# Nanobody variants against the KH domain of ribosomal protein uS3

The target was the type-2 KH domain of uS3, a protein of the small ribosomal subunit, from Bacteroides thetaiotaomicron.

Target sequence: IRKYLNARLAKASVSRIVIERTLKLVTITVCTARPGIIIGKGGQEVDKLKEELKKVTDKDIQINIFEVK

Starting nanobody sequence: EVQLVESGGGLVQPGGSLRLSCAASGFTVSNYDMAWFRQAPGKEREGVSGIWPRVRLTYYADSVKGRFTISSDNAKNTVYLQMNSLRPEDTAVYYCARFAKGGDVDDMEGSMDYWGKGTLVTVSS

Backbone model:
């Protein structure tokens, strides 16, 4: 998951990715200066990210984006 | 008719907590992306947090990260903002808003099609 996220989000100026796992949930926290690049116009990049993450895990996925200056 | 009604604002001491509610009508909250904004006196309105339920994504501005939590309750058709460790600089009118489809997340305020009336939060000793 981390290797995929690093590659997928490389252009978003990500300073930190924290991955926390429980039995049924993976929580991914992304600290970025460019949240718009991750989310995309109309949410389209978010839709793509959702589809790709479902390929690598059967757990529920929560994504938190923290904007950093 | 789409309506957003905020509640839960009030006066609180520094270090305190409040939970804001945004009751939605005219649409199903789980089908739309939602955000909280705030506007302090004499300042521009700023985005605070956002929620994208279909992809289970949340967003937090730098000034509130680690202190505020956005969530939703689909059974009540309501979005919440849990505000902890409140500071005087959090004093503002807080607004709930809904993302228009095709909105630009680099311009969150310009991407909203419906706004609530706002609820006042005052953090003061």
């Amino acid at each position: 998951i981390r290797k995929y996220l690093n590659a997928r989000l490389a252009k978003a100026s990500v300073s930190r990715i924290v991955i926390e796992r429980t039995l049924k949930l993976v929580t991914i926290t992304v600290c970025t200066a460019r949240p718009g690049i991750i989310i995309g116009k109309g949410g389209q990049e978010v839709d793509k990210l959702k589809e790709e993450l479902k390929k690598v895990t059967d757990k529920d996925i929560q994504i938190n984006i923290f904007e950093v200056k | 008719e789409v309506q957003l009604v905020e509640s839960g604002g009030g006066l609180v001491q520094p270090g305190g907590s409040l939970r804001l509610s945004c009751a939605a009508s005219g649409f199903t909250v789980s089908n739309y992306d939602m955000a909280w904004f705030r506007q302090a006196p004499g300042k521009e309105r700023e985005g605070v947090s956002g929620i994208w339920p279909r992809v289970r994504l949340t967003y937090y501005a730098d000034s509130v990260k680690g202190r505020f939590t956005i969530s939703s309750d689909n059974a009540k058709n309501t979005v919440y903002l849990q505000m902890n460790s409140l500071r005087p600089e959090d004093t503002a009118v807080y607004y709930c808003a809904r993302f228009a489809k095709g909105g630009d997340v680099d311009d969150m305020e310009g991407s909203m099609d419906y706004w609530g009336k706002g609820t006042l939060v005052t953090v003061s000793s």

The site combined a target strand running from Asp60 to Glu67, a neighboring helical surface bearing Pro35, Ile39, Val46 and Lys50, and the Gly40 to Gly43 loop. The nanobody's CDR2 and adjoining framework paired with the strand, while CDR3 reached the loop. Numbering is sequential along each chain, with no antibody scheme applied.

All structures and binding effects were computed from modelled interfaces, and none was measured. Each variant was built on the working design, the best so far, and compared with it.

## Tyr59→Pro and Asp106→Ile

Predicted affinity for the Tyr59→Pro, Asp106→Ile variant fell sharply, and no reliable binding pose emerged. Tyr59 in CDR2 had rested against target Pro35 and Glu67 and hydrogen-bonded to the latter, whereas Asp106 in CDR3 only grazed target Gly36. Proline could have disrupted the strand pairing, but neither change was tested alone. Both were dropped.

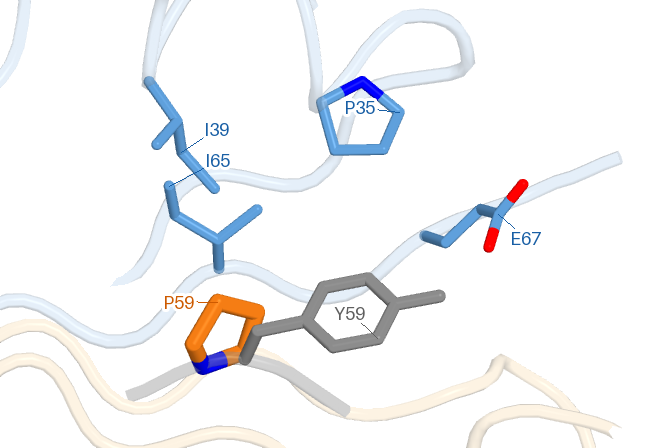
Tyr59→Pro near target Pro35, Ile39, Ile65 and Glu67, with the old side chain gray, the new one orange and target residues blue. Dashes in these pictures mark polar contacts in a single prediction; the description keeps to bonds found in a majority of the models.

## Leu57→Phe

Leu57→Phe greatly lowered predicted affinity and left the pose uncertain. This CDR2 leucine had nestled among target Ile39, Val46, Ile63 and Ile65, a hydrophobic pocket between helices and strand. A rigid ring was probably too bulky, and leucine stayed.

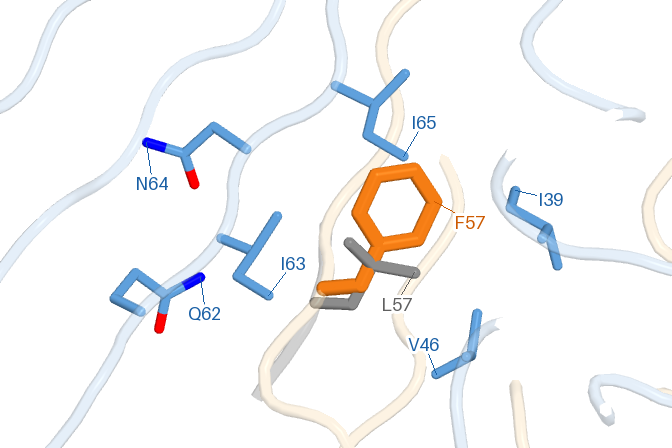
Leu57→Phe beside target Ile39, Val46, Ile63 and Ile65.

## Thr58→Ser and Asp104→Thr

With Thr58→Ser and Asp104→Thr, the modelled complex strengthened. Serine in CDR2 kept the backbone hydrogen bonds to target Ile63 and Ile65, but its side chain bonded to Gln62 where threonine's had bonded to Asn64. In CDR3, Asp104 had leaned on target Lys41, while Thr104 found no stable partner.

Nearby, binder Tyr59 gained contact with target Ile65, and binder Arg56 lost its packing against Ile61. This comparison could not divide the credit, and both changes entered the working design.

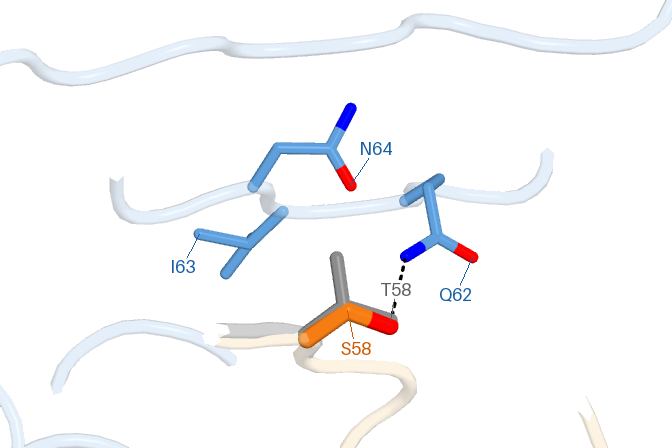
Thr58→Ser beside target Gln62, Ile63 and Asn64.

## Arg56→Asn and Leu57→Tyr

When Arg56→Asn and Leu57→Tyr were introduced, the predicted complex was far weaker and could not be placed reliably. Arg56 in CDR2 had formed a salt bridge with target Asp60 and bonded through its backbone to Gln62 and Ile63. Asparagine lacks that charge, and tyrosine brought a large, polar-tipped ring to the pocket position. Either could have hurt, and neither was kept.

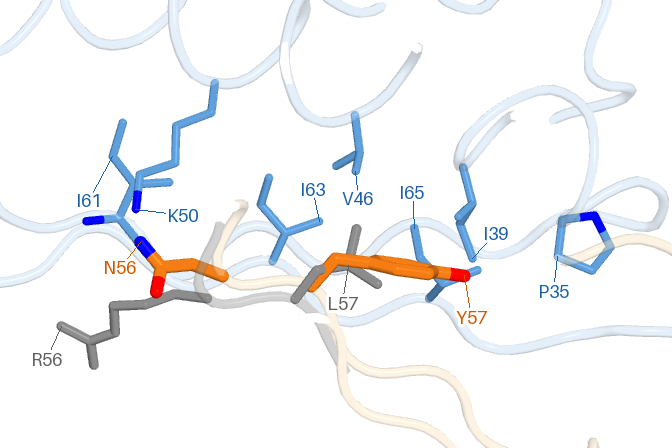
Arg56→Asn and Leu57→Tyr near target Ile39, Val46, Ile61, Ile63 and Ile65.

## Tyr59→Asn and Gly103→Arg

Together, Tyr59→Asn and Gly103→Arg strongly disfavored predicted binding, leaving no dependable pose. Asparagine could hardly replace a ring spanning target Pro35, Ile65 and Glu67. Gly103 in CDR3 had bonded backbone to backbone with target Gly42, a close approach that arginine may have obstructed. The effects were inseparable, and the pair was discarded.

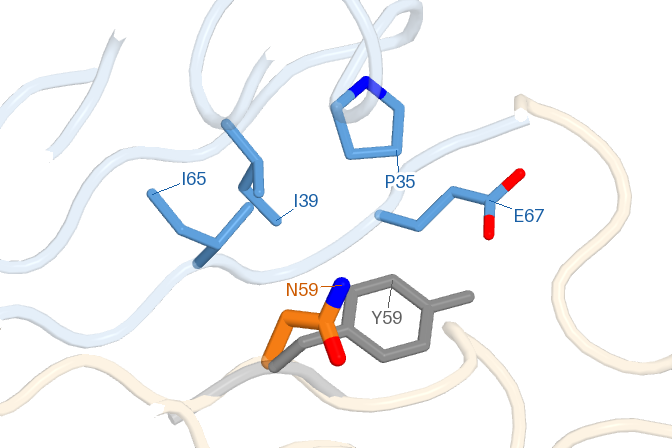
Tyr59→Asn near target Pro35, Ile39, Ile65 and Glu67.

## Asp33→Gln

In silico, Asp33→Gln lowered affinity for the target. Asp33 in CDR1 had only brushed target Gly42, whereas glutamine hydrogen-bonded to its backbone, and binder Asp106 gained a bond to the Gly36 backbone. These added contacts did not explain the decline. Aspartate was retained.

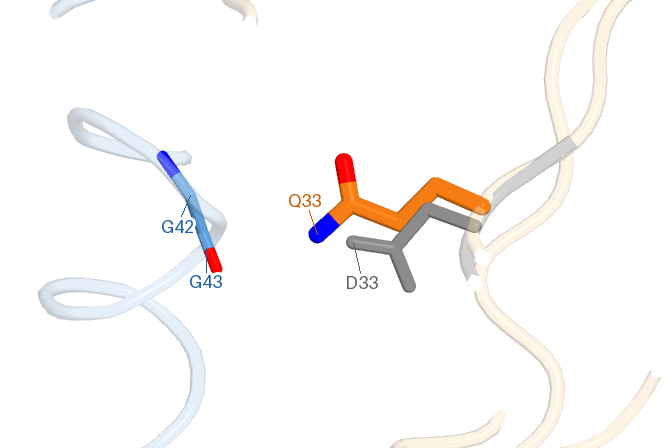
Asp33→Gln beside target Gly42 and Gly43.

## Ser58→Ala

Predicted affinity for the Ser58→Ala variant stayed about the same. Alanine lost the hydrogen bond to target Gln62 but preserved the backbone pairing with Ile63 and Ile65, suggesting that the hydroxyl contributed little. The working design kept serine.

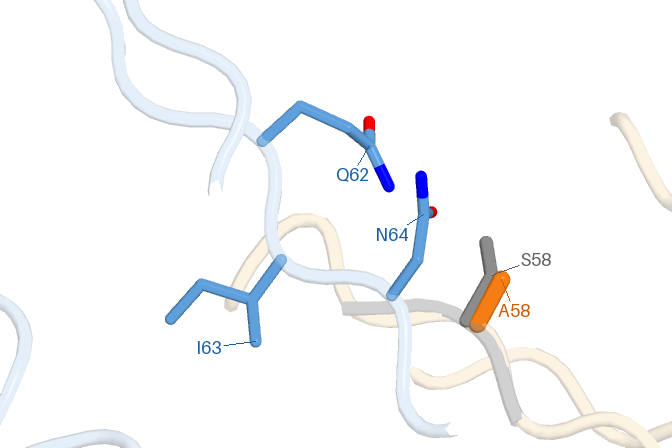
Ser58→Ala beside target Gln62, Ile63 and Asn64.

## Val55→Ser

Val55→Ser raised the binder's predicted affinity and was carried forward. This CDR2 valine had lain against target Val46, Asp47 and Lys50. Serine still touched Val46, and its backbone accepted a hydrogen bond from Lys50. Removing valine's branching next to the main chain may have let the loop settle more comfortably against the helix.

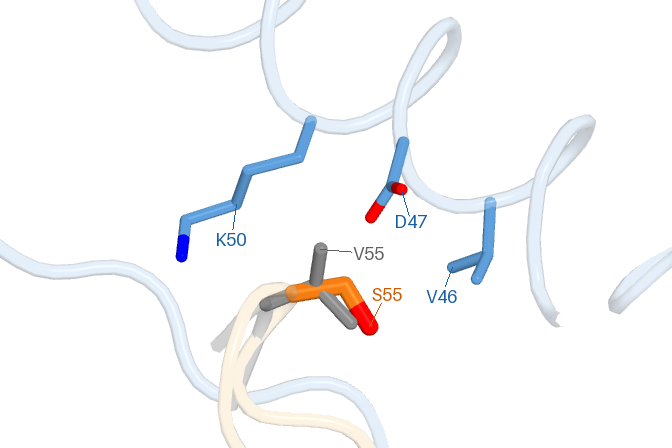
Val55→Ser beside target Val46, Asp47 and Lys50.

## Asp33→Gly and Arg54→Asn

With Asp33→Gly and Arg54→Asn, the modelled complex held about as well as before. Asp33 had skimmed target Gly42, and Arg54 in CDR2 had skimmed Asp47 and Lys50. Neither replacement made lasting contact.

Elsewhere, binder Arg56 gained packing against target Asp60 and Ile61, and Tyr59 against Ile39, while binder Ser55 lost Val46 and Leu57 lost Ile65. These shifts may have offset one another. Neither change was adopted.

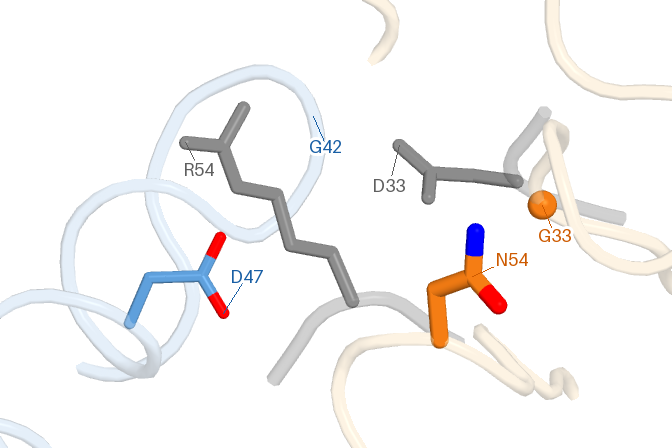
Asp33→Gly and Arg54→Asn near target Gly42 and Asp47.

## Leu57→Phe alongside Ser55

When Leu57→Phe was introduced into the updated working design, the predicted complex was much weaker, again without a trustworthy pose. Leucine still occupied the target's hydrophobic pocket, and the intervening changes had apparently made no room for a ring. Leucine remained.

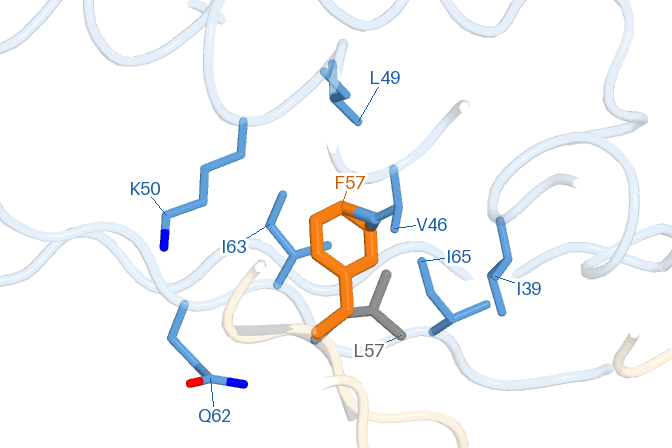
Leu57→Phe near target Ile39, Val46, Leu49, Ile63 and Ile65.

## Ser58→Thr

Ser58→Thr strongly disfavored predicted binding and was rejected. Threonine kept the backbone pairing and switched the side-chain bond from target Gln62 back to Asn64, which by itself hardly explained so large a loss.

Since alanine had been tolerated, threonine's extra methyl group was a likelier cause than the missing Gln62 bond. This reversal also suggested that Ser58 had contributed to the earlier paired gain.

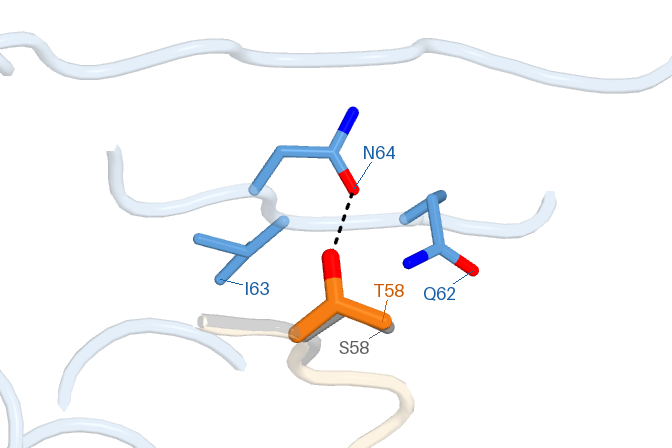
Ser58→Thr beside target Gln62, Ile63 and Asn64.

## Leu57→Trp

In silico, Leu57→Trp cut affinity sharply, and no convincing pose was found. The indole ring presumably exceeded the space leucine had filled among target Ile39, Val46, Ile63 and Ile65. The change was dropped.

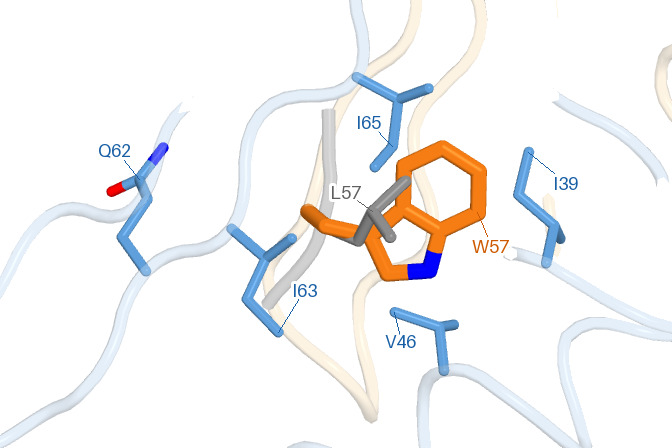
Leu57→Trp beside target Ile39, Val46, Ile63 and Ile65.

## Ser55→Leu

Predicted affinity for the Ser55→Leu variant went up, and it became the working design. Leucine kept the backbone bond to target Lys50 and lay against Gly43 and Asp47 instead of Val46. Binder Ser58 lost its bond to Gln62.

Small size was therefore not the requirement at position 55. Serine and leucine both lack valine's branch at the β-carbon, and leucine's longer reach may have added useful cover over the target surface.

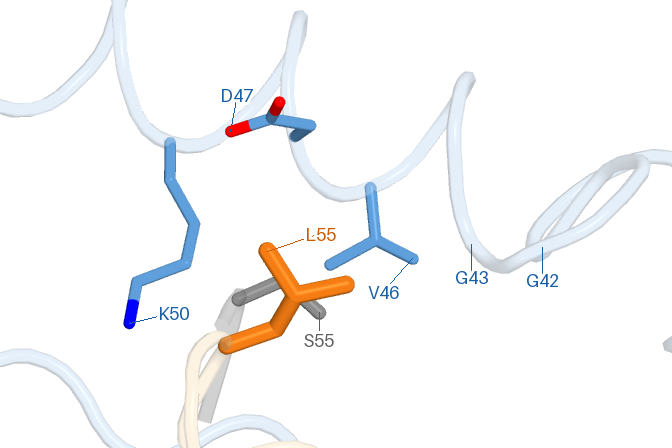
Ser55→Leu beside target Gly43, Val46, Asp47 and Lys50.

## Trp52→Thr and Arg56→Val

Combining Trp52→Thr with Arg56→Val lowered predicted affinity severely and left the pose unresolved. Trp52 in CDR2 had covered target Ile39, while Arg56 had paired with Asp60 and lain along Gln62. The replacements removed both a broad hydrophobic face and a complementary charge, so neither could be singled out. Both were discarded.

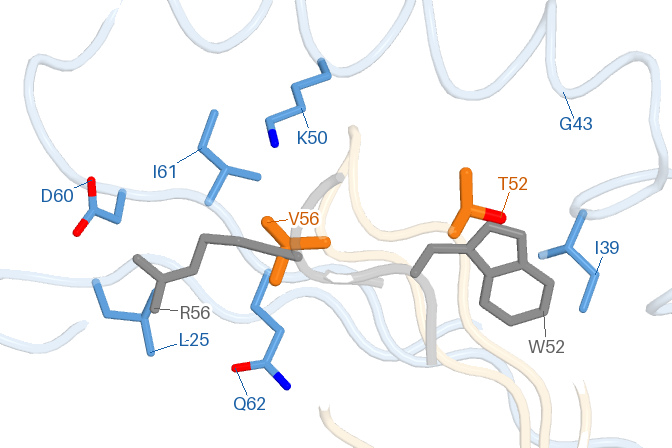
Trp52→Thr and Arg56→Val near target Ile39, Asp60, Ile61 and Gln62.

## Ser58→Ala alongside Leu55

With Ser58→Ala, the modelled complex remained about as strong. Serine now bonded only through its backbone, to target Ile63 and Ile65, and alanine did likewise. The hydroxyl again appeared dispensable, though serine stayed.

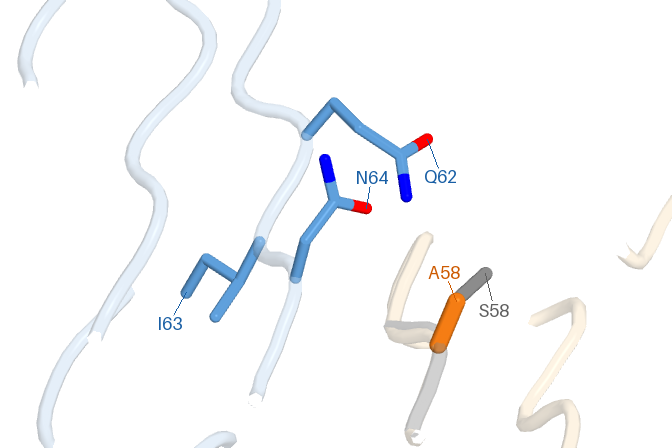
Ser58→Ala near target Gln62, Ile63 and Asn64.

## Leu57→Ile

When Leu57→Ile was introduced, the predicted complex was far weaker. Isoleucine retained contact with target Val46 but lost Ile39, Ile63 and Ile65. Because the two residues are isomers, the pocket seemed to select for shape as well as size and hydrophobicity. Leucine was kept.

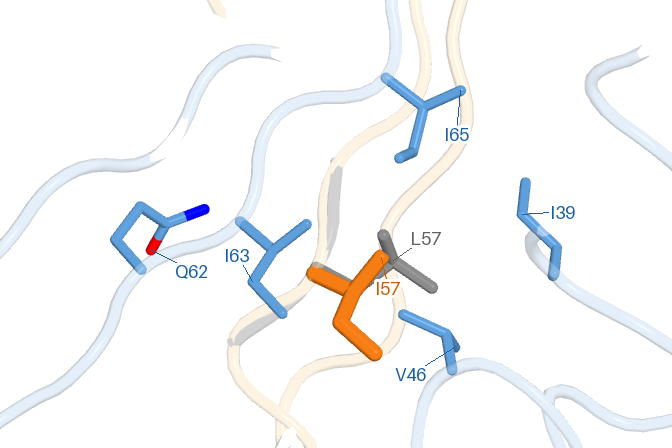
Leu57→Ile beside target Ile39, Val46, Ile63 and Ile65.

## The resulting design

The best design overall carried Val55→Leu, Thr58→Ser and Asp104→Thr. Its predicted binding was far better than the starting nanobody's, and its interface was modelled with confidence. Thr104 rested against target Lys41 in this model, although its own contribution was never isolated.

Final sequence: EVQLVESGGGLVQPGGSLRLSCAASGFTVSNYDMAWFRQAPGKEREGVSGIWPRLRLSYYADSVKGRFTISSDNAKNTVYLQMNSLRPEDTAVYYCARFAKGGTVDDMEGSMDYWGKGTLVTVSS

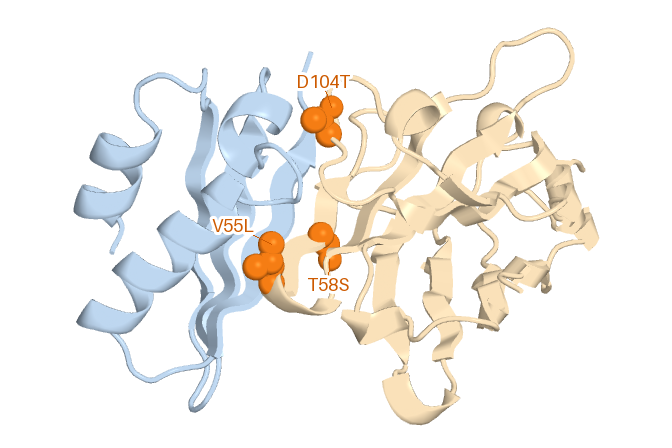
The whole final complex, with the target pale blue, the binder pale orange and side chains that differ from the start as orange spheres.

## What this target wants from a binder

The predictions favored a binder that pairs its backbone with the target strand, through positions 56, 58, 60 and 62, and seats Leu57 among target Ile39, Val46, Ile63 and Ile65. Aromatic rings and isoleucine were strongly disfavored at position 57. Position 58 favored a small, unbranched serine or alanine over threonine. Position 55 did best with leucine, followed by serine and then valine.

The models also supported keeping binder Trp52 against target Ile39, a positive Arg56 by Asp60, an aromatic Tyr59 across Pro35 and Glu67, and Gly103 against the loop at Gly42. That support was less direct, because these residues were only replaced in paired changes. At the periphery, glutamine at binder position 33 was disfavored despite added hydrogen bonds. Overall, the predictions favored side-chain fit around the paired strand over extra polar contacts.